The target is phenazine biosynthesis-like domain-containing protein.

Target sequence: MNEISIYTVDAFTSSPFTGNPAAVCLLEDDISDNLKQKIAAEMNISETAFVTKAKGSDFTSDSNFSLRWFTPSTEVPLCGHATLAAATVLYRVAGNTNQLISFSTKSGILTAEKDGGMIVLDLPSNPPEEVSVEEYRDLIHLVAGDLPVKQCYLSKHTKKLLVRVEV

Starting nanobody, numbered sequentially along the chain: QVQLVESGGGLVQAGGSLRLSCTASGRTSSINIVAWFRQAPGKEREFLATVGWRDGDAYYMDSVKGRFTISRDKGKNTVYLQMDSLKPEDTAVYYCTALVIGRTIKEYWGQGTQVTVSS

Here is the predicted structure of the unmutated complex.
């Protein structure tokens, strides 16, 4: 019998009765995309995140992981709230000792960093050069969604959105 | 807490068909997902197909899609793999798995059944 750790994390703090939790699976070894999708369907919540460690590493001491996100019906290329959930599980449950964690994802490298009682996420952004102020607000919502954002800064030079959230 | 026993393997000629069965016992009401894997000699274990225990929705790897069909009969606590148009490269030990989702995901495995496809 093998066992896969799974955690449900409530990442929406402003409206607990209306929040959608994220599930986080910690994978010792990778599993097929079809099985990830089926697990996400069985969880039947907003997203299920799959965090896969490197072979021969562990969730406590390694700083590099693969991260994928699935809704009950499909994989998504980026999910900020499920990334926060994944980082929270690594820091708070797995007891990861690293100041910085890197996630390899279908949207590139994402980072999570401890900052006192907060987690700072470095999420990719890809705004058009001619994006209006209104589209700028829409991009922040698309990328960060309903995260409990305390601070948000867009670096147009690196095309990254820095989001500081309280956990 | 969940035991799985595969049956229905054997020797078959290329182009033939086999139906594998996997009977679950123990705490079968807790099963969420069932899947079939196979392992050929000297190769890593390969995922083939999965089906939801309650909804019956199935997913397949491209290598078997259109040739293999996974199904389940909740009343008999049994999962099936219908294998059609068999090829010599389908020769392997076939394993049934069951996933139980609770505080963790527990993965139960059968002992396997041999399928040999002769050319």
């Amino acid at each position: 019998m093998n066992e896969i750790s799974i955690y449900t994390v409530d990442a929406f703090t402003s409206s607990p009765f209306t929040g959608n939790p994220a599930a986080v699976c910690l994978l010792e070894d990778d599993i097929s995309d079809n099985l990830k999708q089926k697990i996400a369907a069985e969880m039947n919540i907003s997203e299920t995140a799959f965090v896969t460690k490197a072979k021969g590493s562990d969730f406590t001491s390694d700083s590099n992981f693969s991260l994928r996100w699935f809704t009950p019906s499909t994989e998504v290329p980026l999910c900020g709230h499920a990334t926060l959930a994944a980082a929270t599980v690594l820091y708070r449950v797995a007891g990861n000792t690293n100041q910085l964690i890197s996630f390899s994802t279908k949207s590139g490298i994402l980072t999570a960093e401890k900052d006192g009682g907060m987690i700072v996420l470095d999420l990719p952004s890809n705004p058009p050069e001619e994006v209006s102020v209104e589209e700028y607000r829409d991009l922040i919502h698309l990328v960060a969604g309903d995260l409990p954002v305390k601070q948000c800064y867009l670096s147009k030079h690196t095309k990254k959105l820095l989001v500081r959230v309280e956990v | 807490q969940v035991q799985l026993v595969e049956s229905g393997g054997g020797l078959v000629q290329a182009g033939g068909s086999l139906r594998l069965s996997c009977t679950a016992s123990g705490r079968t009401s807790s099963i969420n997902i069932v899947a079939w894997f196979r392992q050929a000699p000297g190769k890593e274990r390969e995922f083939l197909a999965t089906v939801g225990w309650r909804d019956g929705d199935a997913y397949y790897m491209d290598s078997v899609k259109g040739r293999f069909t996974i199904s389940r009969d909740k009343g008999k606590n049994t999962v099936y793999l219908q294998m059609d148009s068999l090829k010599p490269e389908d020769t392997a030990v076939y394993y049934c798995t069951a996933l139980v989702i609770g505080r963790t995901i527990k993965e139960y495995w059968g002992q396997g059944t041999q399928v040999t496809v002769s050319s």

All structures and binding outcomes described here are computed predictions, not measurements.

Compared with the starting nanobody, does the p.Asn32Pro version bind the target better? No, predicted binding declines. In CDR1, the binder's Asn32 rests against the target's Glu42, and with proline there, no reliable binding arrangement emerges. Proline restricts the backbone and cannot donate a hydrogen bond, either of which may matter here. The starting design remains the parent, the best design so far and the basis for the next step.

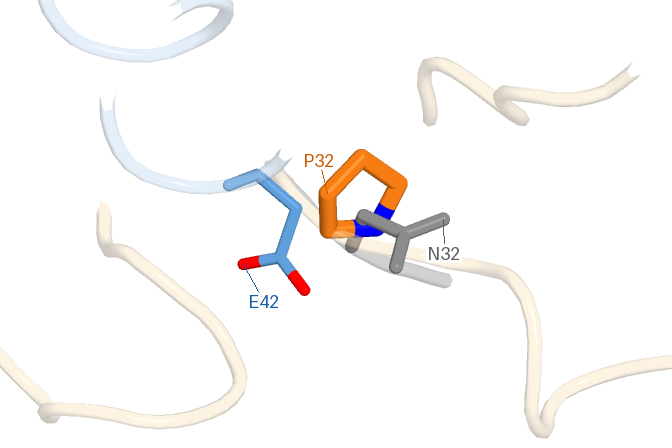
The p.Asn32Pro mutation beside target Glu42, with the old side chain in gray, the new one in orange and the target in blue. These views use one predicted model apiece and draw its polar contacts as dashes; only those that persist from model to model count as bonds in the text.

Would p.Thr104Lys count as an affinity-maturing mutation? No, it erodes predicted affinity. The binder's Thr104, in CDR3, lies against the target's Glu3 and hydrogen-bonds to it. Lysine might seem a natural partner for glutamate, yet the variant cannot be placed on the target with confidence. A short polar side chain may fit beside this strand better than a long, flexible one, and Thr104 stays.

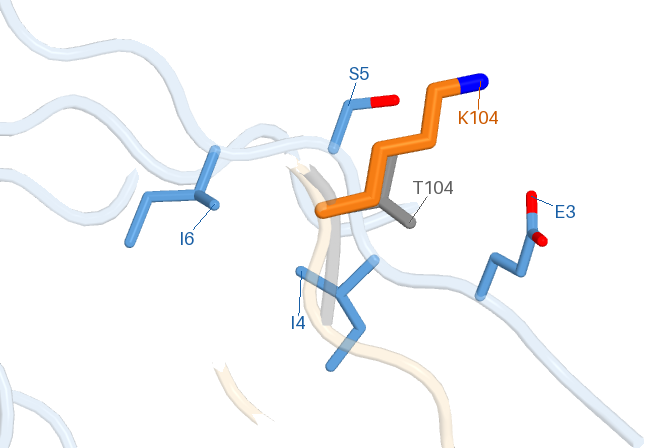
The p.Thr104Lys mutation with target Glu3, Ile4, Ser5 and Ile6.

Does p.Thr50Leu reduce the binder's affinity for the target? No, predicted affinity rises sharply. In CDR2, Thr50 touches only the target's Leu35, whereas leucine also reaches Asn34 and Lys38 on the same helix. The larger nonpolar side chain probably covers this surface more fully. The gain comes even though target Lys38 loses a backbone hydrogen bond with the binder's Asp57 and its contact with the binder's Tyr59. This variant becomes the parent.

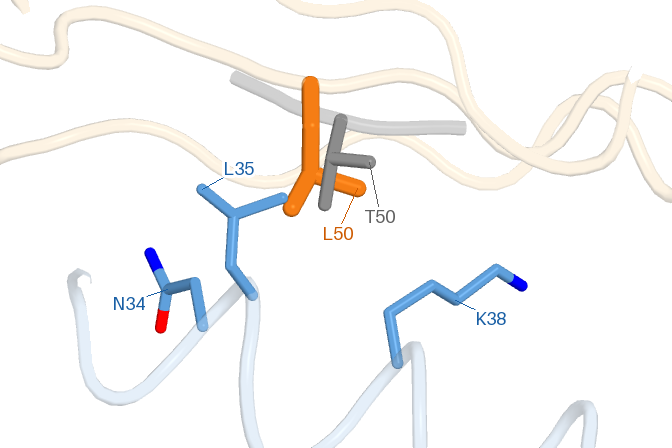
The p.Thr50Leu mutation with target Asn34, Leu35 and Lys38.

Does the p.Leu99Phe variant still hold onto the target as well as before? Yes, and it is predicted to hold even better. This CDR3 position switches partners on the target, from Ile39 with leucine to Leu35 with phenylalanine. A broad aromatic ring may help bury Leu35, enough to outweigh the loss of a salt bridge between binder Arg54 and target Glu42. Phe99 is carried forward with Leu50.

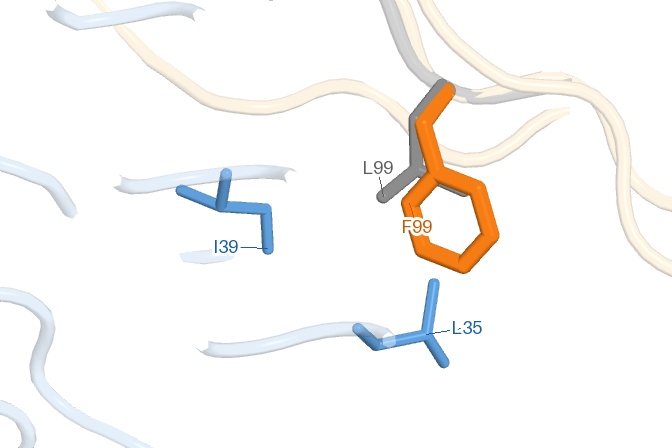
The p.Leu99Phe mutation with target Leu35 and Ile39.

Set against the parent, does the p.Asn32Arg version show improved binding? No, computed binding declines. In this parent, Asn32 both touches and hydrogen-bonds to the target's Glu42. Arginine stays in contact and forms a salt bridge instead, and the binder's Arg54 also pairs with Glu42, but binder Ile101 loses touch with target Ile39. The added charge pairs may not repay that lost nonpolar contact, and the parent keeps Asn32.

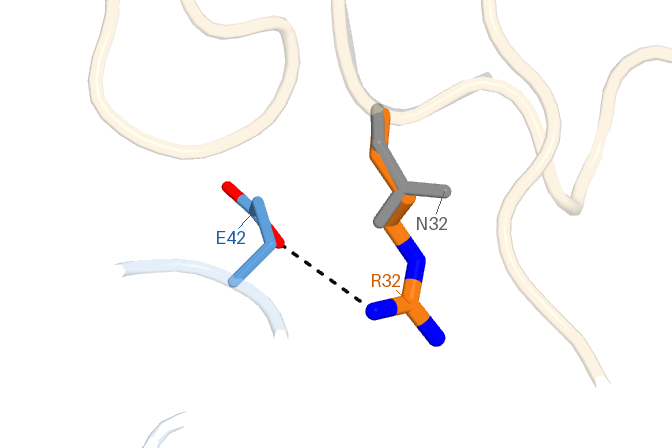
The p.Asn32Arg mutation beside target Glu42.

Would the reversion p.Leu50Thr mature affinity? No, it is predicted to erode it. Threonine now meets the same target residues as leucine: Asn34, Leu35 and Lys38. Elsewhere, binder Phe37 gains contact with target Leu35, binder Tyr59 reaches target Gln37, and binder Asp57 recovers its backbone hydrogen bond with target Lys38. These contacts do not explain the decline, though leucine may simply fill the space better. Leu50 stays.

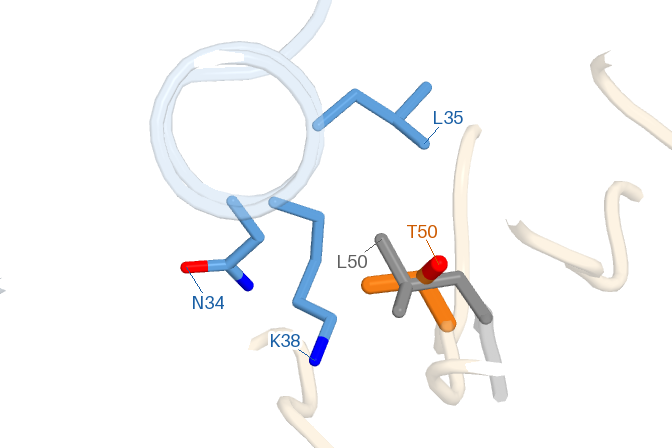
The p.Leu50Thr mutation with target Asn34, Leu35 and Lys38.

Does p.Phe99Tyr lower affinity for the target? No, modelled affinity seems to increase. Both rings lie against the target's Leu35, and the added hydroxyl has no evident target partner. Further along CDR3, binder Glu107 gains a hydrogen bond to target Asn2, while binder Lys106 parts from target Glu3. The benefit may therefore be indirect, through the way the loop settles. The design with Leu50 and Tyr99 becomes the parent.

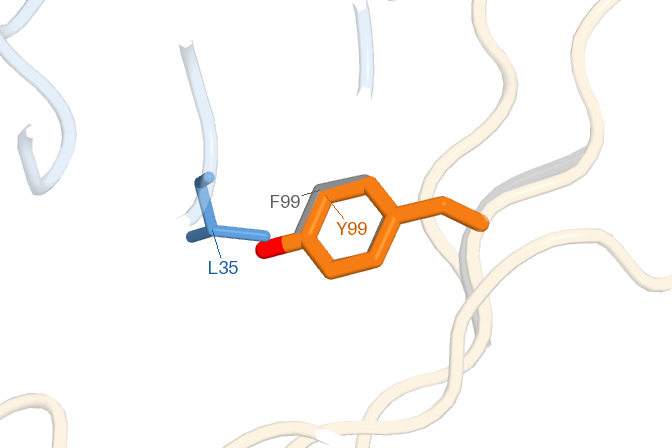
The p.Phe99Tyr mutation beside target Leu35.

Does the p.Ile33Lys variant hold onto the target as well as its parent? No, it is predicted to hold on far less well. The binder's Ile33, in CDR1, nestles against Lys38, Ile39 and Glu42 of the target helix, and the lysine variant finds no dependable placement. Although target Glu42 offers an opposite charge, lysine probably pays heavily for being buried near target Ile39 and Lys38. Ile33 is retained.

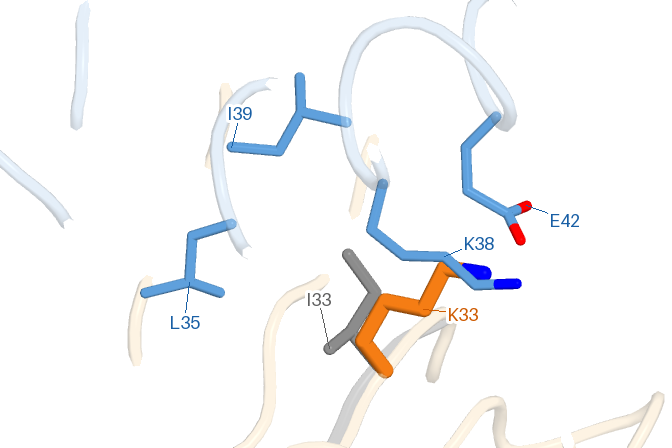
The p.Ile33Lys variant laid onto the parent's pose, with target Leu35, Lys38, Ile39 and Glu42.

Does the p.Asp55Phe version improve on the parent's binding? No, predicted binding falls steeply. In CDR2, Asp55 forms a salt bridge with the target's Lys38, whereas phenylalanine makes no lasting contact with the target. The binder's Asp57 takes up a salt bridge with Lys38, but this apparently cannot replace a negative charge at position 55. The mutation is dropped.

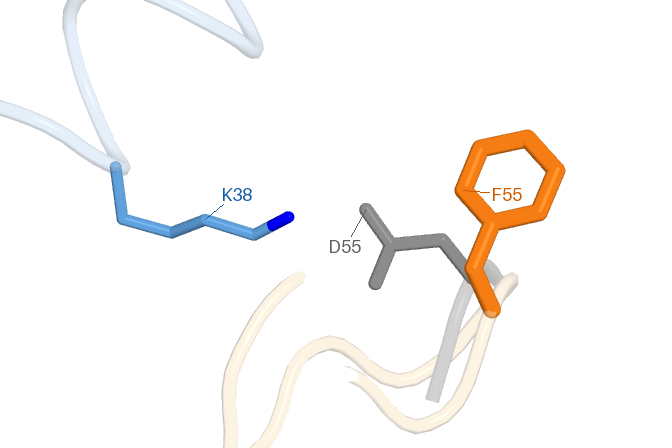
The p.Asp55Phe mutation beside target Lys38.

Would p.Asp55Trp be considered an affinity-maturing change? No, it erodes computed affinity. Tryptophan gives up the salt bridge and, for all its size, only grazes the target's Lys38 and Glu42. Binder Asp57 again pairs with Lys38 without making good the loss. Both aromatic substitutions suggest that this position contributes through charge more than bulk, and Asp55 stays.

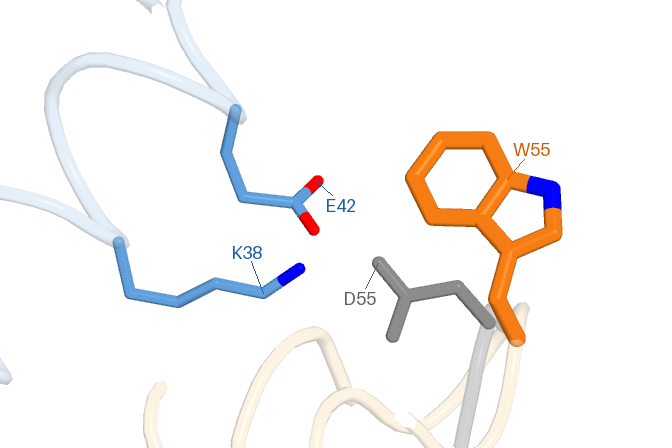
The p.Asp55Trp mutation with target Lys38 and Glu42.

Does p.Gly52Glu reduce the binder's affinity? Yes, predicted affinity drops greatly. The binder's Gly52, in CDR2, makes only glancing contact with the target's Lys38. Glutamate could in principle pair with that lysine, but the variant yields no trustworthy complex. There may be no room for the side chain, or the loop may need a backbone shape that glycine adopts most easily. The parent is unchanged.

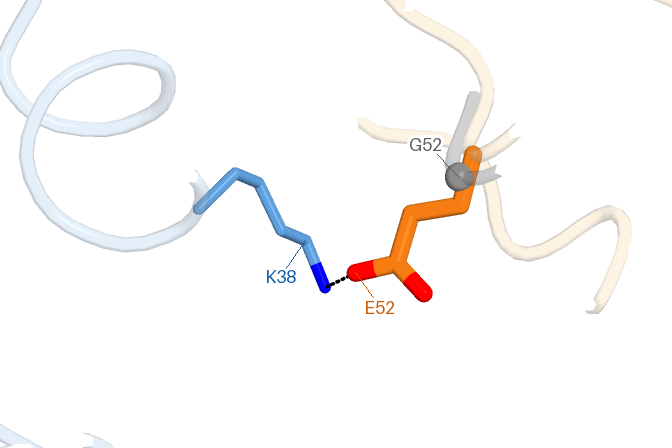
The p.Gly52Glu mutation beside target Lys38.

Does the p.Ile105Met variant grip the target as well as before? No, its modelled grip is weaker. In CDR3, Ile105 forms a backbone-to-backbone hydrogen bond with the target's Ile4 and sits among its Ile4, Ile6 and Ile39. Methionine preserves all of this, so the contacts do not account for the result. The stiffer, branched isoleucine may fit this hydrophobic patch more snugly, and it is kept.

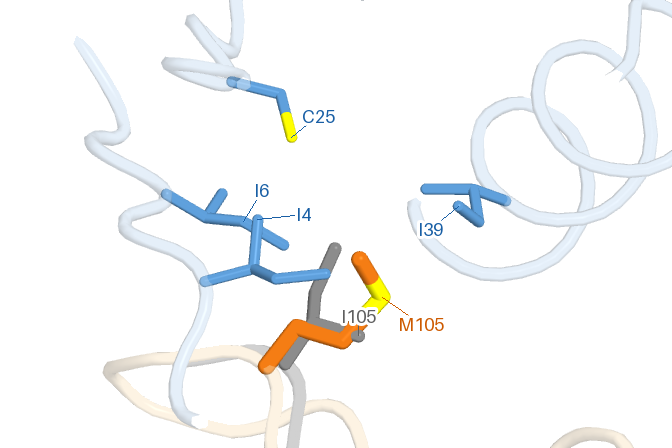
The p.Ile105Met mutation with target Ile4, Ile6, Cys25 and Ile39.

Compared with the parent, does the p.Gly52Arg version bind better? No, predicted binding is far worse. Where glycine just brushes the target's Lys38, arginine leaves the binder without a well-defined position. Repulsion from that lysine could contribute, but since glutamate also fares badly here, crowding or backbone strain is the likelier shared cause. Gly52 stays.

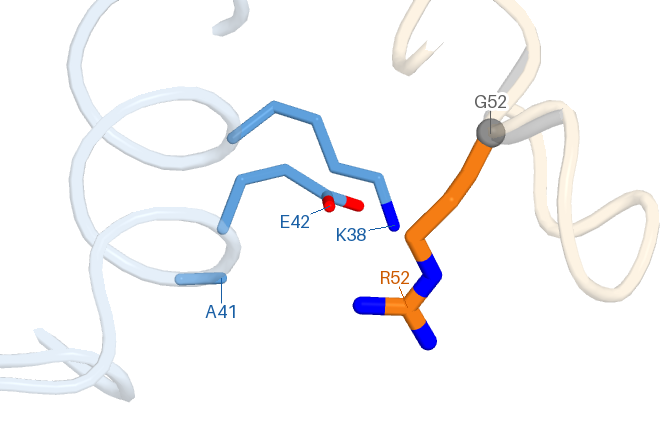
The p.Gly52Arg variant laid onto the parent's pose, with target Lys38, Ala41 and Glu42.

Is p.Glu107Asn an affinity-maturing step? No, it is expected to erode affinity. The binder's Glu107, in CDR3, lies against the target's Asn2, pairs with it backbone to backbone and makes a further hydrogen bond to it. Asparagine keeps the contact and the backbone pairing but loses the further bond, perhaps because it is shorter and uncharged. Binder Lys106 regains contact with target Glu3, which does not appear to compensate. Glu107 is retained.

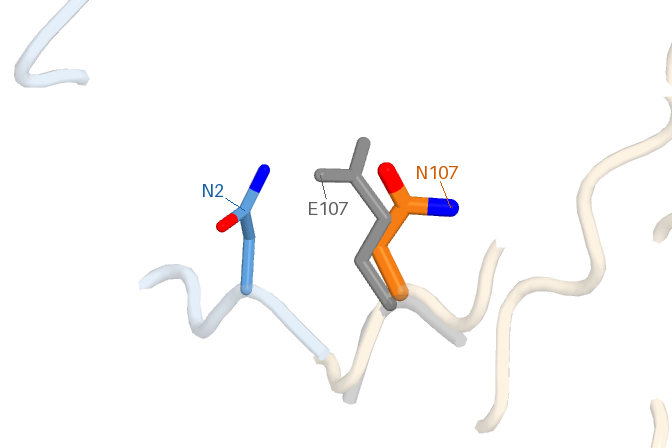
The p.Glu107Asn mutation beside target Asn2.

Does p.Ile33Glu weaken the binder's affinity for the target? Yes, computed affinity decreases sharply. Isoleucine's fit against the target's Lys38, Ile39 and Glu42 gives way to a complex too uncertain to interpret. With both charges now faring badly at position 33, this site seems to need a nonpolar side chain despite its charged neighbors. The parent stands.

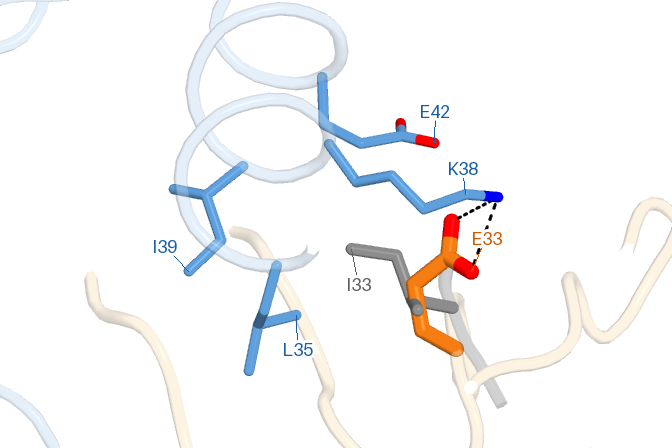
The p.Ile33Glu mutation with target Leu35, Lys38, Ile39 and Glu42.

Does the p.Ile105His variant still hold on as well as the parent? No, its predicted hold is much weaker. Isoleucine combines a backbone bond to the target's Ile4 with nonpolar contact to its Ile4, Ile6 and Ile39, while the histidine variant has no convincing bound arrangement. A flat, polar ring is probably a poor match for these aliphatic side chains. Ile105 stays.

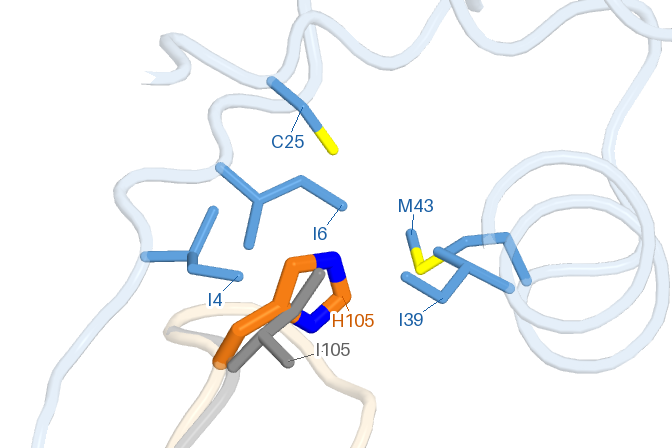
The p.Ile105His variant laid onto the parent's pose, with target Ile4, Ile6, Cys25, Ile39 and Met43.

Relative to the parent, does the p.Leu50Asp version have improved binding? No, predicted binding declines greatly. Leucine covers the target's Asn34, Leu35 and Lys38; aspartate hydrogen-bonds to Asn34 and still touches Lys38, but leaves Leu35. Binder Ile33 also loses target Ile39, and the framework's Phe47 loses target Asn34 and Leu35. A charge here seems to loosen the surrounding hydrophobic packing, and Leu50 is kept.

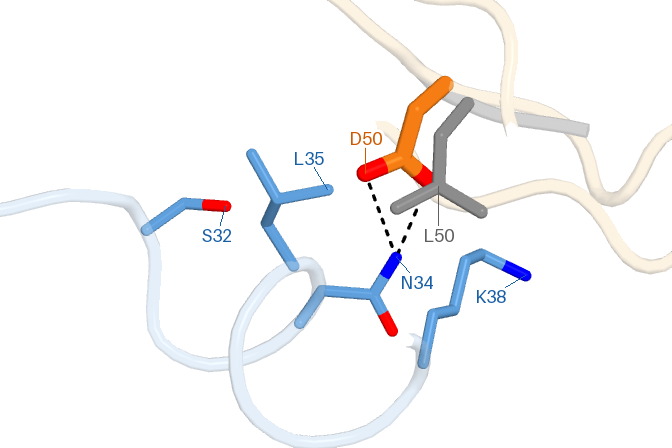
The p.Leu50Asp mutation with target Ser32, Asn34, Leu35 and Lys38.

Which design comes out best overall? It is p.Thr50Leu/p.Leu99Tyr, which has a confidently modelled interface and is predicted to bind far better than the starting nanobody.

Final sequence: QVQLVESGGGLVQAGGSLRLSCTASGRTSSINIVAWFRQAPGKEREFLALVGWRDGDAYYMDSVKGRFTISRDKGKNTVYLQMDSLKPEDTAVYYCTAYVIGRTIKEYWGQGTQVTVSS

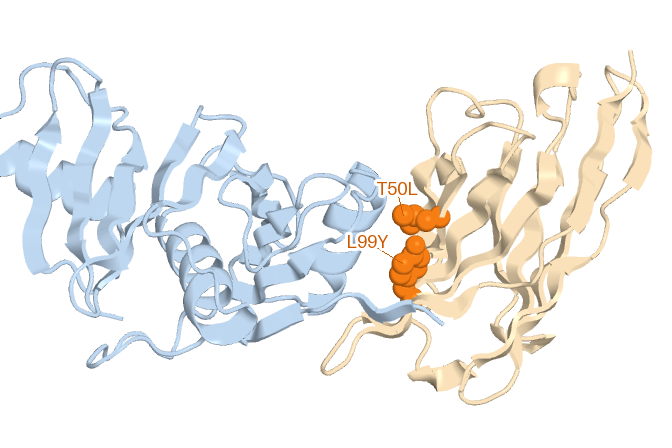
The whole final complex, with the target in pale blue, the binder in pale orange and the side chains of p.Thr50Leu/p.Leu99Tyr as orange spheres.

What does this target want from a binder? The predictions favor nonpolar cover for the target helix bearing Leu35 and Ile39. On the binder, that means leucine at position 50, isoleucine at 33 and an aromatic ring at 99, where tyrosine is the best of those tried, with Phe47 and Ile101 alongside. The helix's charged residues are best met by short polar partners: binder Asp55 for target Lys38, and binder Asn32 for target Glu42.

Along the target's N-terminal segment, the predictions favor a CDR3 that pairs backbone to backbone and keeps Thr104, Ile105 and Glu107. The threonine and glutamate hydrogen-bond to target Glu3 and Asn2 respectively, while the isoleucine links target Ile4 and Ile6 with Ile39 on the helix.

They disfavor a charge at binder position 33, aspartate or threonine at 50, long charged side chains in place of Gly52, and aromatics in place of Asp55. Proline or arginine at 32, lysine at 104, methionine or histidine at 105 and asparagine at 107 also lower predicted binding. An opposite charge nearby on the target is not reason enough to add a charged residue, since close fit appears to matter more.